Substitutions in a nanobody against a Klebsiella minor capsid protein

The target is a minor capsid protein from Klebsiella, or possibly one domain of it: MIVEQFATLLEKKGVGKVGKTIFANAMGAEVKSGVMVVTTGIEIDGDLHDFYQDNMIVVVRDASIGAAMKRADLIMAALPMWDEEEAGVRFRYVRPLNLPTLFPKNDASLFEVGISVEFAAHLL

The starting nanobody, numbered sequentially like the target, is: QVQLVESGGGLVQAGGSLRLSCAASGSLSNVYYLGWYRQAPGKQRELVATIIIGGDETYADSVKGRFTISRDNAKNTVYLQMNSLKPEDTAVYYCRHVGRDDGDLQPYWGQGTQVTVSS

Folding the sequences together gives this model.
């Protein structure tokens, strides 16, 4: 929950396609171009609360620095979000905590760019 | 396969200190998030301290000023320095990394280490 709704909002804002280039919670080695989103908070799987404030980590992966940074820029252009609703979740805000940060090329010669975001959300 | 191993837990008197370590085995690289969590008996797991992308540290209000999170990238290890311990800090402490292992990008959890603070 929450992270899946944020992934869908990113798709609606033109960042990619959920299930093809946008993934919640994990992104396997077979994905050569895509975005993973994960919450840093506790998995919402037991006692539900009305309101959450926490962070999410967004990682962009691609075969070139240019492609990775282009998608990271699309994510930055979709932020901040204010009072956006998706599938029973209302994001009061989602805003970036850092500029896109390039990480070293991995063993598969792929580039990764990281963005931390903070959010507040109501479960409806 | 990556394994996170916490150590440094134990029994300590109130007002004392402990230093927790979380070492990552395997080929974990590009660590995007580090966090310490704790779970007391009968309670839900809660966030204690984090390091986010860019290096900023965040802390739960209940531990601000007493706990310090840090990392040693060369050793692939994260630490939690816990000072001025209180009985309320008694819990199993878990570390969490979000990082890459052989191209698989995901969160990893440790098995936990017990911290017990006696009055």
């Amino acid at each position: 929950m929450i992270v899946e709704q944020f992934a869908t909002l990113l798709e609606k804002k033109g960042v990619g396609k959920v299930g093809k280039t946008i993934f919640a919670n994990a992104m396997g080695a077979e994905v050569k171009s895509g975005v993973m989103v994960v919450t840093t908070g506790i998995e919402i799987d037991g006692d539900l609360h009305d309101f959450y404030q926490d962070n999410m980590i967004v990682v962009v992966r691609d075969a070139s620095i240019g492609a990775a940074m282009k998608r990271a820029d699309l994510i930055m252009a979709a932020l901040p979000m204010w009072d956006e609703e998706e599938a029973g979740v209302r994001f009061r805000y989602v805003r970036p905590l850092n500029l896109p940060t390039l990480f070293p090329k991995n063993d598969a010669s792929l580039f990764e760019v990281g963005i931390s975001v903070e959010f507040a959300a109501h479960l409806l | 396969q990556v394994q996170l191993v916490e150590s440094g837990g134990g029994l300590v008197q109130a007002g004392g200190s402990l230093r927790l370590s979380c070492a990552a085995s395997g080929s974990l690289s590009n660590v995007y998030y580090l966090g310490w969590y704790r779970q007391a008996p009968g309670k839900q797991r809660e966030l204690v301290a984090t390091i986010i992308i860019g290096g900023d540290e965040t802390y739960a209000d209940s531990v601000k000023g007493r706990f310090t999170i840090s990392r040693d990238n060369a050793k692939n290890t994260v630490y939690l320095q816990m000072n001025s311990l209180k009985p309320e800090d008694t819990a199993v402490y878990y570390c969490r990394h979000v990082g890459r292992d052989d191209g698989d990008l995901q969160p990893y959890w440790g098995q936990g280490t017990q911290v017990t603070v006696s009055s």

Nothing here has been measured, and all structures and effects on binding are a model's predictions.

The Y32F, L105I variant is predicted to bind more tightly than the starting design. In CDR1, F32 gives up the tyrosine's hydrogen bond to target E112 and its contact with I57, but stays against V59 and F103. In CDR3, I105 keeps the main-chain hydrogen bond to target M27, while its packing moves from M27, M36 and V59 to M36 and R61. Either substitution could improve the fit to this largely apolar patch, and both are carried forward.

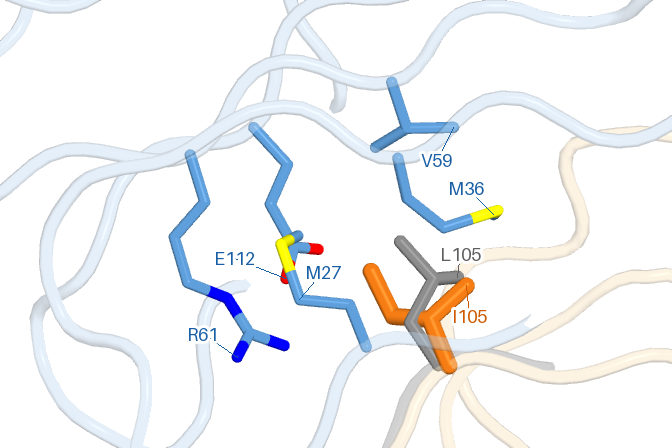
L105I near target M27, M36, V59 and R61, with the old side chain gray, the new one orange and target residues blue. Here and below, any dashes link polar atoms that lie close in one sampled model; only those that persist from model to model count as bonds in the text.

With S29R and G103V, the binder is expected to hold the target far less firmly than the best design so far. R29 gains a salt bridge to target D107, but V103 loses the glycine's backbone hydrogen bond to target R61 and only grazes A29. Glycine can adopt backbone angles that valine cannot, which may be what CDR3 needs here.

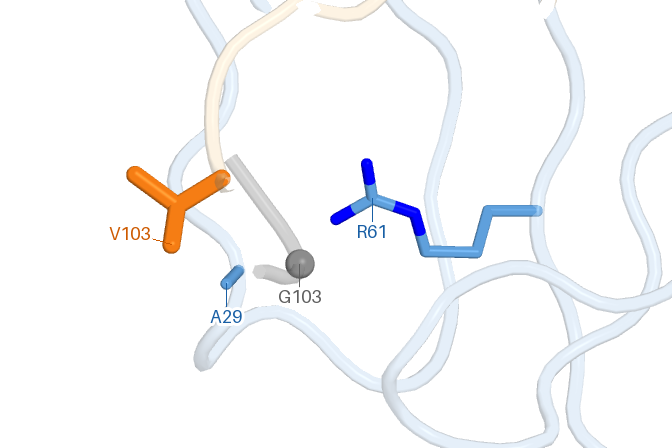
G103V beside target A29 and R61.

For F32Y with R100K, predicted binding is weaker than that of the best design so far. Y32 recovers its hydrogen bond to target E112, and K100 forms salt bridges with D107 and E112. The lysine, however, loses the arginine's hydrogen bond to the backbone of target K105 and its contact with N106. Positive charge alone may not replace a guanidinium group, though the restored tyrosine could also be responsible.

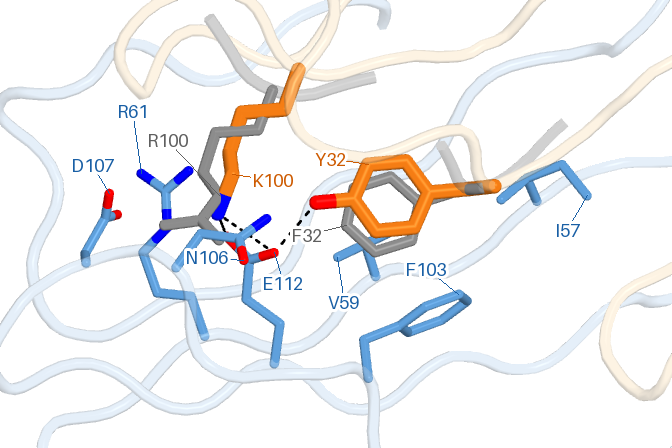
R100K and F32Y among target V59, F103, N106, D107 and E112.

The I52V, R100Y, D104F form performs far worse in the model, and the binder shifts on the target. V52 keeps its contact with target L97 and adds S116. Y100 hydrogen-bonds to target E112 but cannot form the salt bridge, and F104 drops the aspartate's bond to the backbone of A29 without finding a new partner. Binder N30 and F32 also leave E112, suggesting that disruption in CDR3 spreads to CDR1.

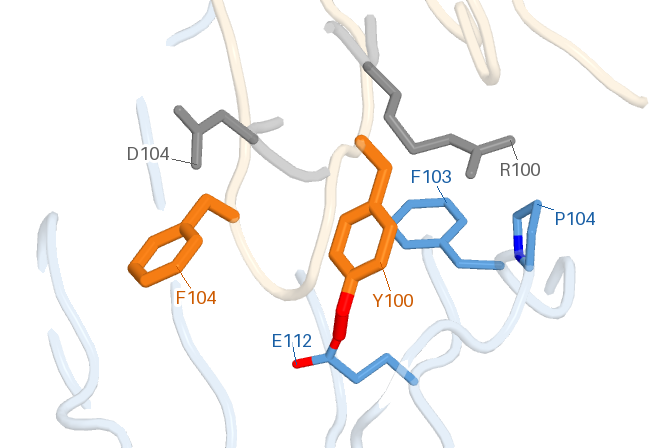
R100Y and D104F near target F103, P104 and E112, with the old binder laid onto the new pose.

Under V31L, Y33R, I52V and I53V, computed binding is much worse. L31 and V52 have little contact with the target. R33 hydrogen-bonds to target S116 but gives up the tyrosine's packing against I57 and its bond to the T40 backbone. V53 keeps only target F103 from the isoleucine's broad seat, and loses the main-chain bond to S116. A charge beside the apolar I57 may unsettle this area, but no substitution is tested alone.

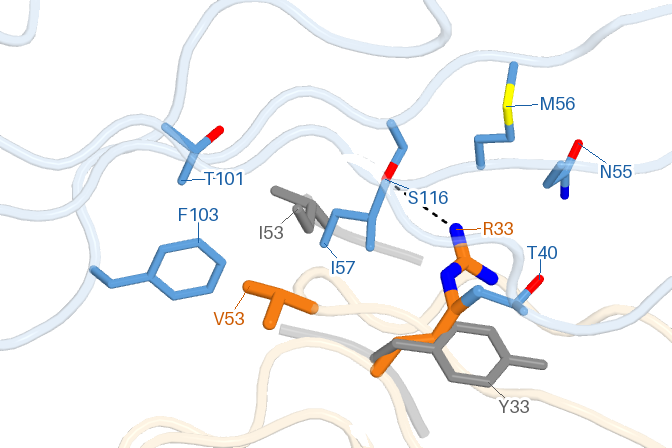
I53V and Y33R near target T40, I57, F103 and S116.

The V31L, F32I, I105R combination seems to hurt badly, and the model cannot place the binder reliably, so there are no new contacts to read. Previously, F32 lay against target V59 and F103, and I105 against M36 and R61. Removing the ring and putting a positive charge beside R61 are both plausible causes.

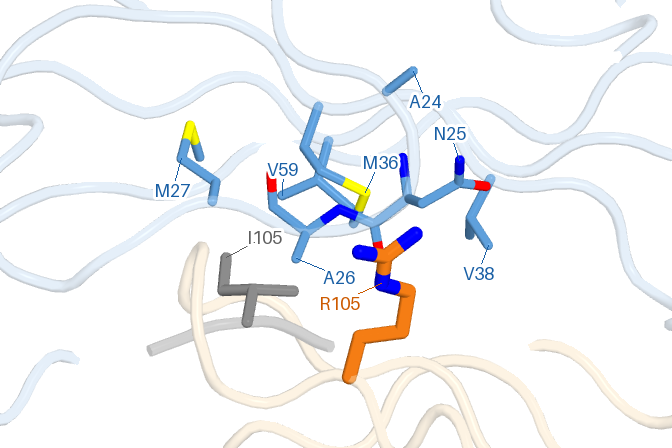
I105R near target M27, M36, V38 and V59, with the variant laid onto the earlier design's pose.

The N30W, G103F variant is predicted to form a far weaker complex than the best design so far, with no dependable binding orientation. N30 had hydrogen-bonded to target E112 and the K105 backbone, and G103 to target R61. Large rings may simply not fit where these small residues approach the target.

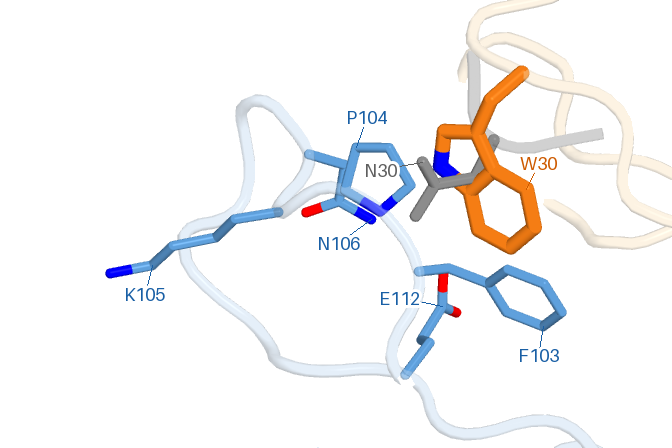
N30W near target F103, K105 and E112.

With F32Y, V98L and D104P, the modelled hold on the target is much weaker, and the binder's placement is again uncertain. Besides returning a hydroxyl to position 32, this enlarges the CDR3 valine that rested on target V38 and removes the aspartate bonded to the A29 backbone. Proline could also distort the loop, but these explanations cannot be separated.

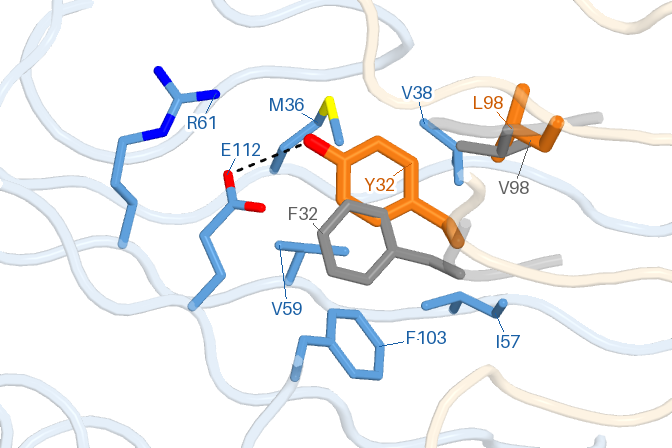
F32Y and V98L near target V38, V59, F103 and E112.

For S29P, N30D, I53V and R96K, binding is computed to be far weaker. P29 only brushes target F103. K96 preserves the arginine's bonds to the backbone of target T39 and T40, and V53 keeps most of the isoleucine's contacts. The conspicuous loss is at D30, which no longer engages the target. Its carboxylate is probably repelled by E112, to which the asparagine could donate a hydrogen bond.

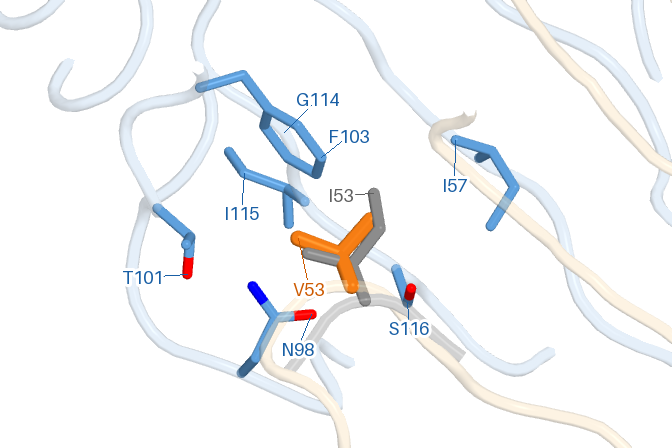
I53V among target I57, T101, F103, G114 and S116.

The N30Q, Y33L, I53V form is predicted to perform about on a par with the best design so far, which stays in place. Q30 still touches target F103 but loses the asparagine's hydrogen bonds. L33 covers target T40 and I57 without the tyrosine's hydrogen bond, and V53 retains the main-chain bond to S116. Those lost bonds appear dispensable in this combination, and valine at 53 is unlikely to explain the earlier setbacks alone.

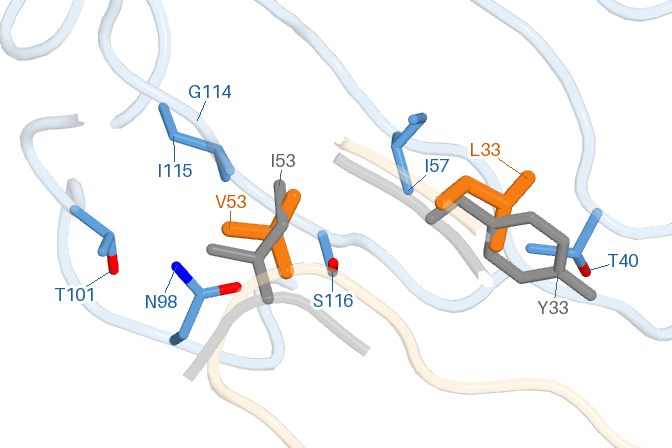
I53V and Y33L near target T40, I57, G114 and S116.

Under N30D, I52W, I53R and G103D, predicted binding is far worse, and no trustworthy complex emerges. In CDR2, a bulky ring replaces the isoleucine beside target L97, and a charge replaces the one seated among I57, F103 and G114. The variant also brings back the acid near target E112 and removes the CDR3 glycine. Any of these could be enough.

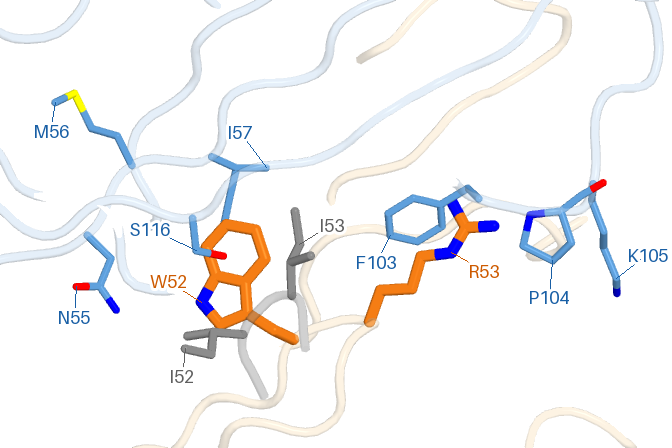
I53R and I52W near target N55, I57, F103 and S116, with the variant laid onto the earlier design's pose.

The R100Y, D104N pair seems, in the model, to hurt greatly. Y100 lies against target E112 without the arginine's salt bridge or its bond to the K105 backbone. N104 removes a negative charge near target E30 but also loses the hydrogen bond to A29, merely skimming that loop. Any relief of repulsion is apparently outweighed by the lost polar contacts.

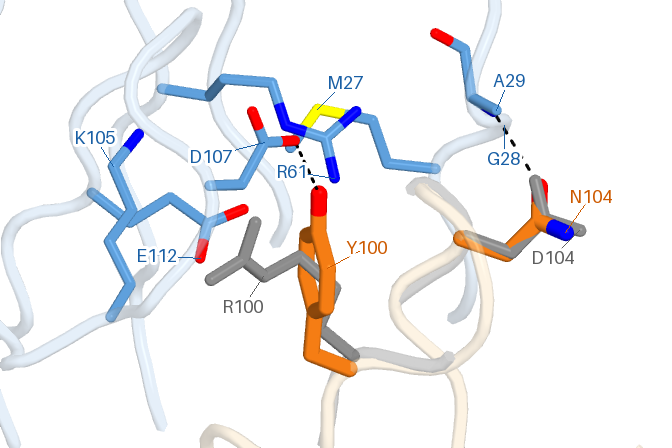
R100Y and D104N near target G28, A29, K105, D107 and E112.

The Y33R, I53T, R96H, D104E variant is expected to bind much less tightly than the best design so far. R33 turns from target T40 to N55, while T53 hydrogen-bonds to S116 but leaves I57 and I115. H96 loses the arginine's bonds to the backbone of target T39 and T40, perhaps for lack of reach. E104 keeps the charge yet loses the bond to target A29, suggesting that the aspartate's length matters.

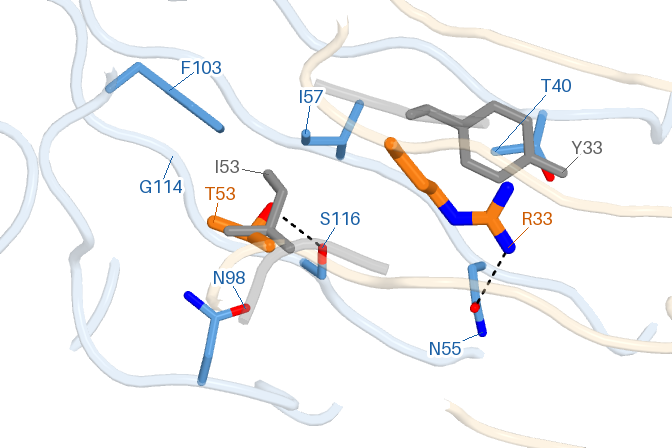
I53T and Y33R near target T40, N55, I57, F103 and S116.

With Y33G, I53V and T58K, the binder is predicted to hold the target more firmly, and all three are carried forward. G33 gives up nearly all the tyrosine's contacts, while V53 keeps most of its seat and the bond to target S116. Where T58 had no lasting contact, K58 lies against target L97 and forms a salt bridge with E118. That added CDR2 contact is the likeliest source of the gain, though it is not isolated.

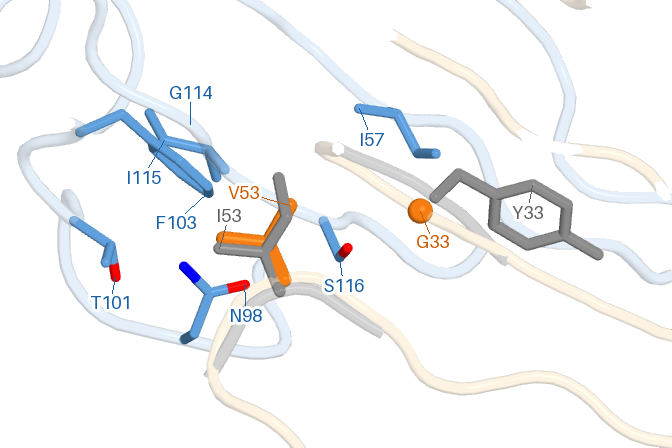
I53V and Y33G near target I57, T101, F103, G114 and S116.

For S29T, G33L, I52L and D56I, computed binding is stronger than that of the best design so far, and all four are kept. T29 now reaches target K105, and L33 fills the space over T40 and I57 that glycine left open. L52 trades target L97 for N55 and I57 while keeping S116, and I56 takes up L97, which the aspartate did not engage. Together they probably bury more apolar surface.

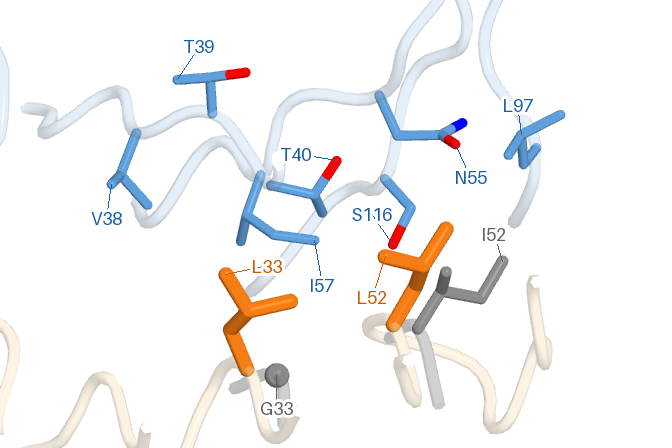
I52L and G33L near target T40, N55, I57, L97 and S116.

The F32W, I105V form performs worse in the prediction than the best design so far. W32 meets the same target residues as the phenylalanine, V59, F103 and E112, so its contacts reveal no penalty. V105 keeps the main-chain bond to target M27 and the contact with M36 but no longer reaches R61. The shorter side chain may leave a gap, or the larger ring may fit less comfortably.

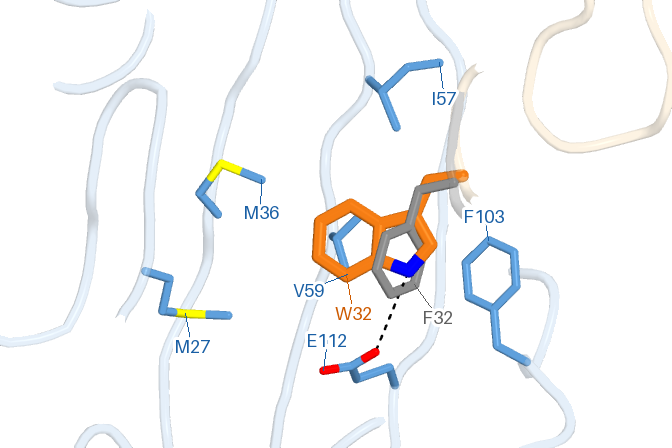
F32W near target V59, F103 and E112.

Under T50Y and R100I, modelled binding is far worse. In CDR2, Y50 keeps the threonine's contact with target T40 and adds hydrogen bonds to T40, D54 and N55. I100 still touches target E112 but loses the salt bridge and the arginine's bonds to the backbone of K105, D107 and L110. Binder T29 and N30 also let go of K105. Losing the arginine is the likelier cause, in line with the other replacements at this position.

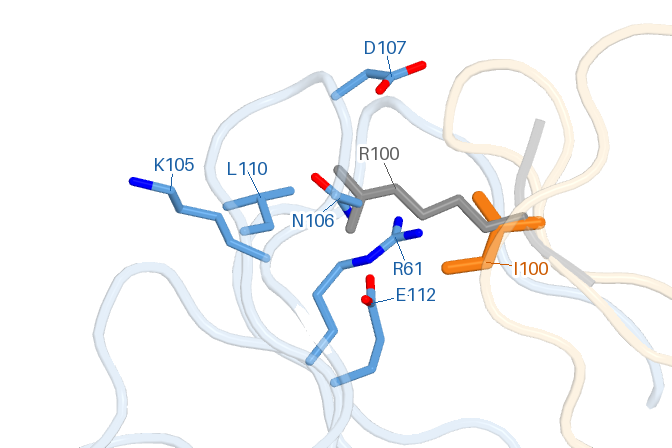
R100I among target K105, D107, L110 and E112.

The best design overall carries S29T, Y32F, Y33L, I52L, I53V, D56I, T58K and L105I. It is predicted to bind far better than the start, with a confidently modelled interface, and its sequence is: QVQLVESGGGLVQAGGSLRLSCAASGSLTNVFLLGWYRQAPGKQRELVATILVGGIEKYADSVKGRFTISRDNAKNTVYLQMNSLKPEDTAVYYCRHVGRDDGDIQPYWGQGTQVTVSS

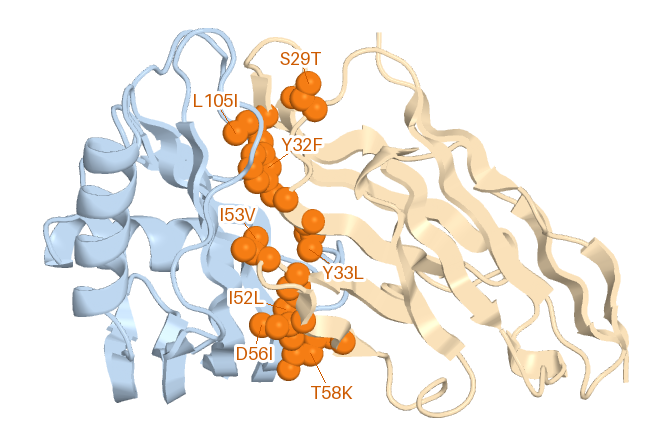
The whole final complex, with the target pale blue, the binder pale orange and side chains that differ from the start as orange spheres.

The predictions favor apolar side chains of moderate size across the target's strands. On the binder, that means phenylalanine at 32 against target V59 and F103, leucines at 33 and 52 around I57, valine at 98 on V38, and isoleucine at 105 against M36. Binder position 53 takes valine or isoleucine near target G114, with its backbone bonded to S116. At the edge, the best design places I56 on target L97 and K58 opposite E118.

They also favor keeping the binder's polar anchors: R100 for target E112 and the nearby loop backbone, D104 for the backbone of A29, and R96 for that of T39. Binder position 103 is best left as glycine, and position 30 as a neutral amide. Predicted binding falls in every variant that replaces R100, G103 or D104, puts aspartate or tryptophan at 30, or puts arginine at 33, 53 or 105. These are the substitutions to avoid, although each came with others and its own cost remains an inference.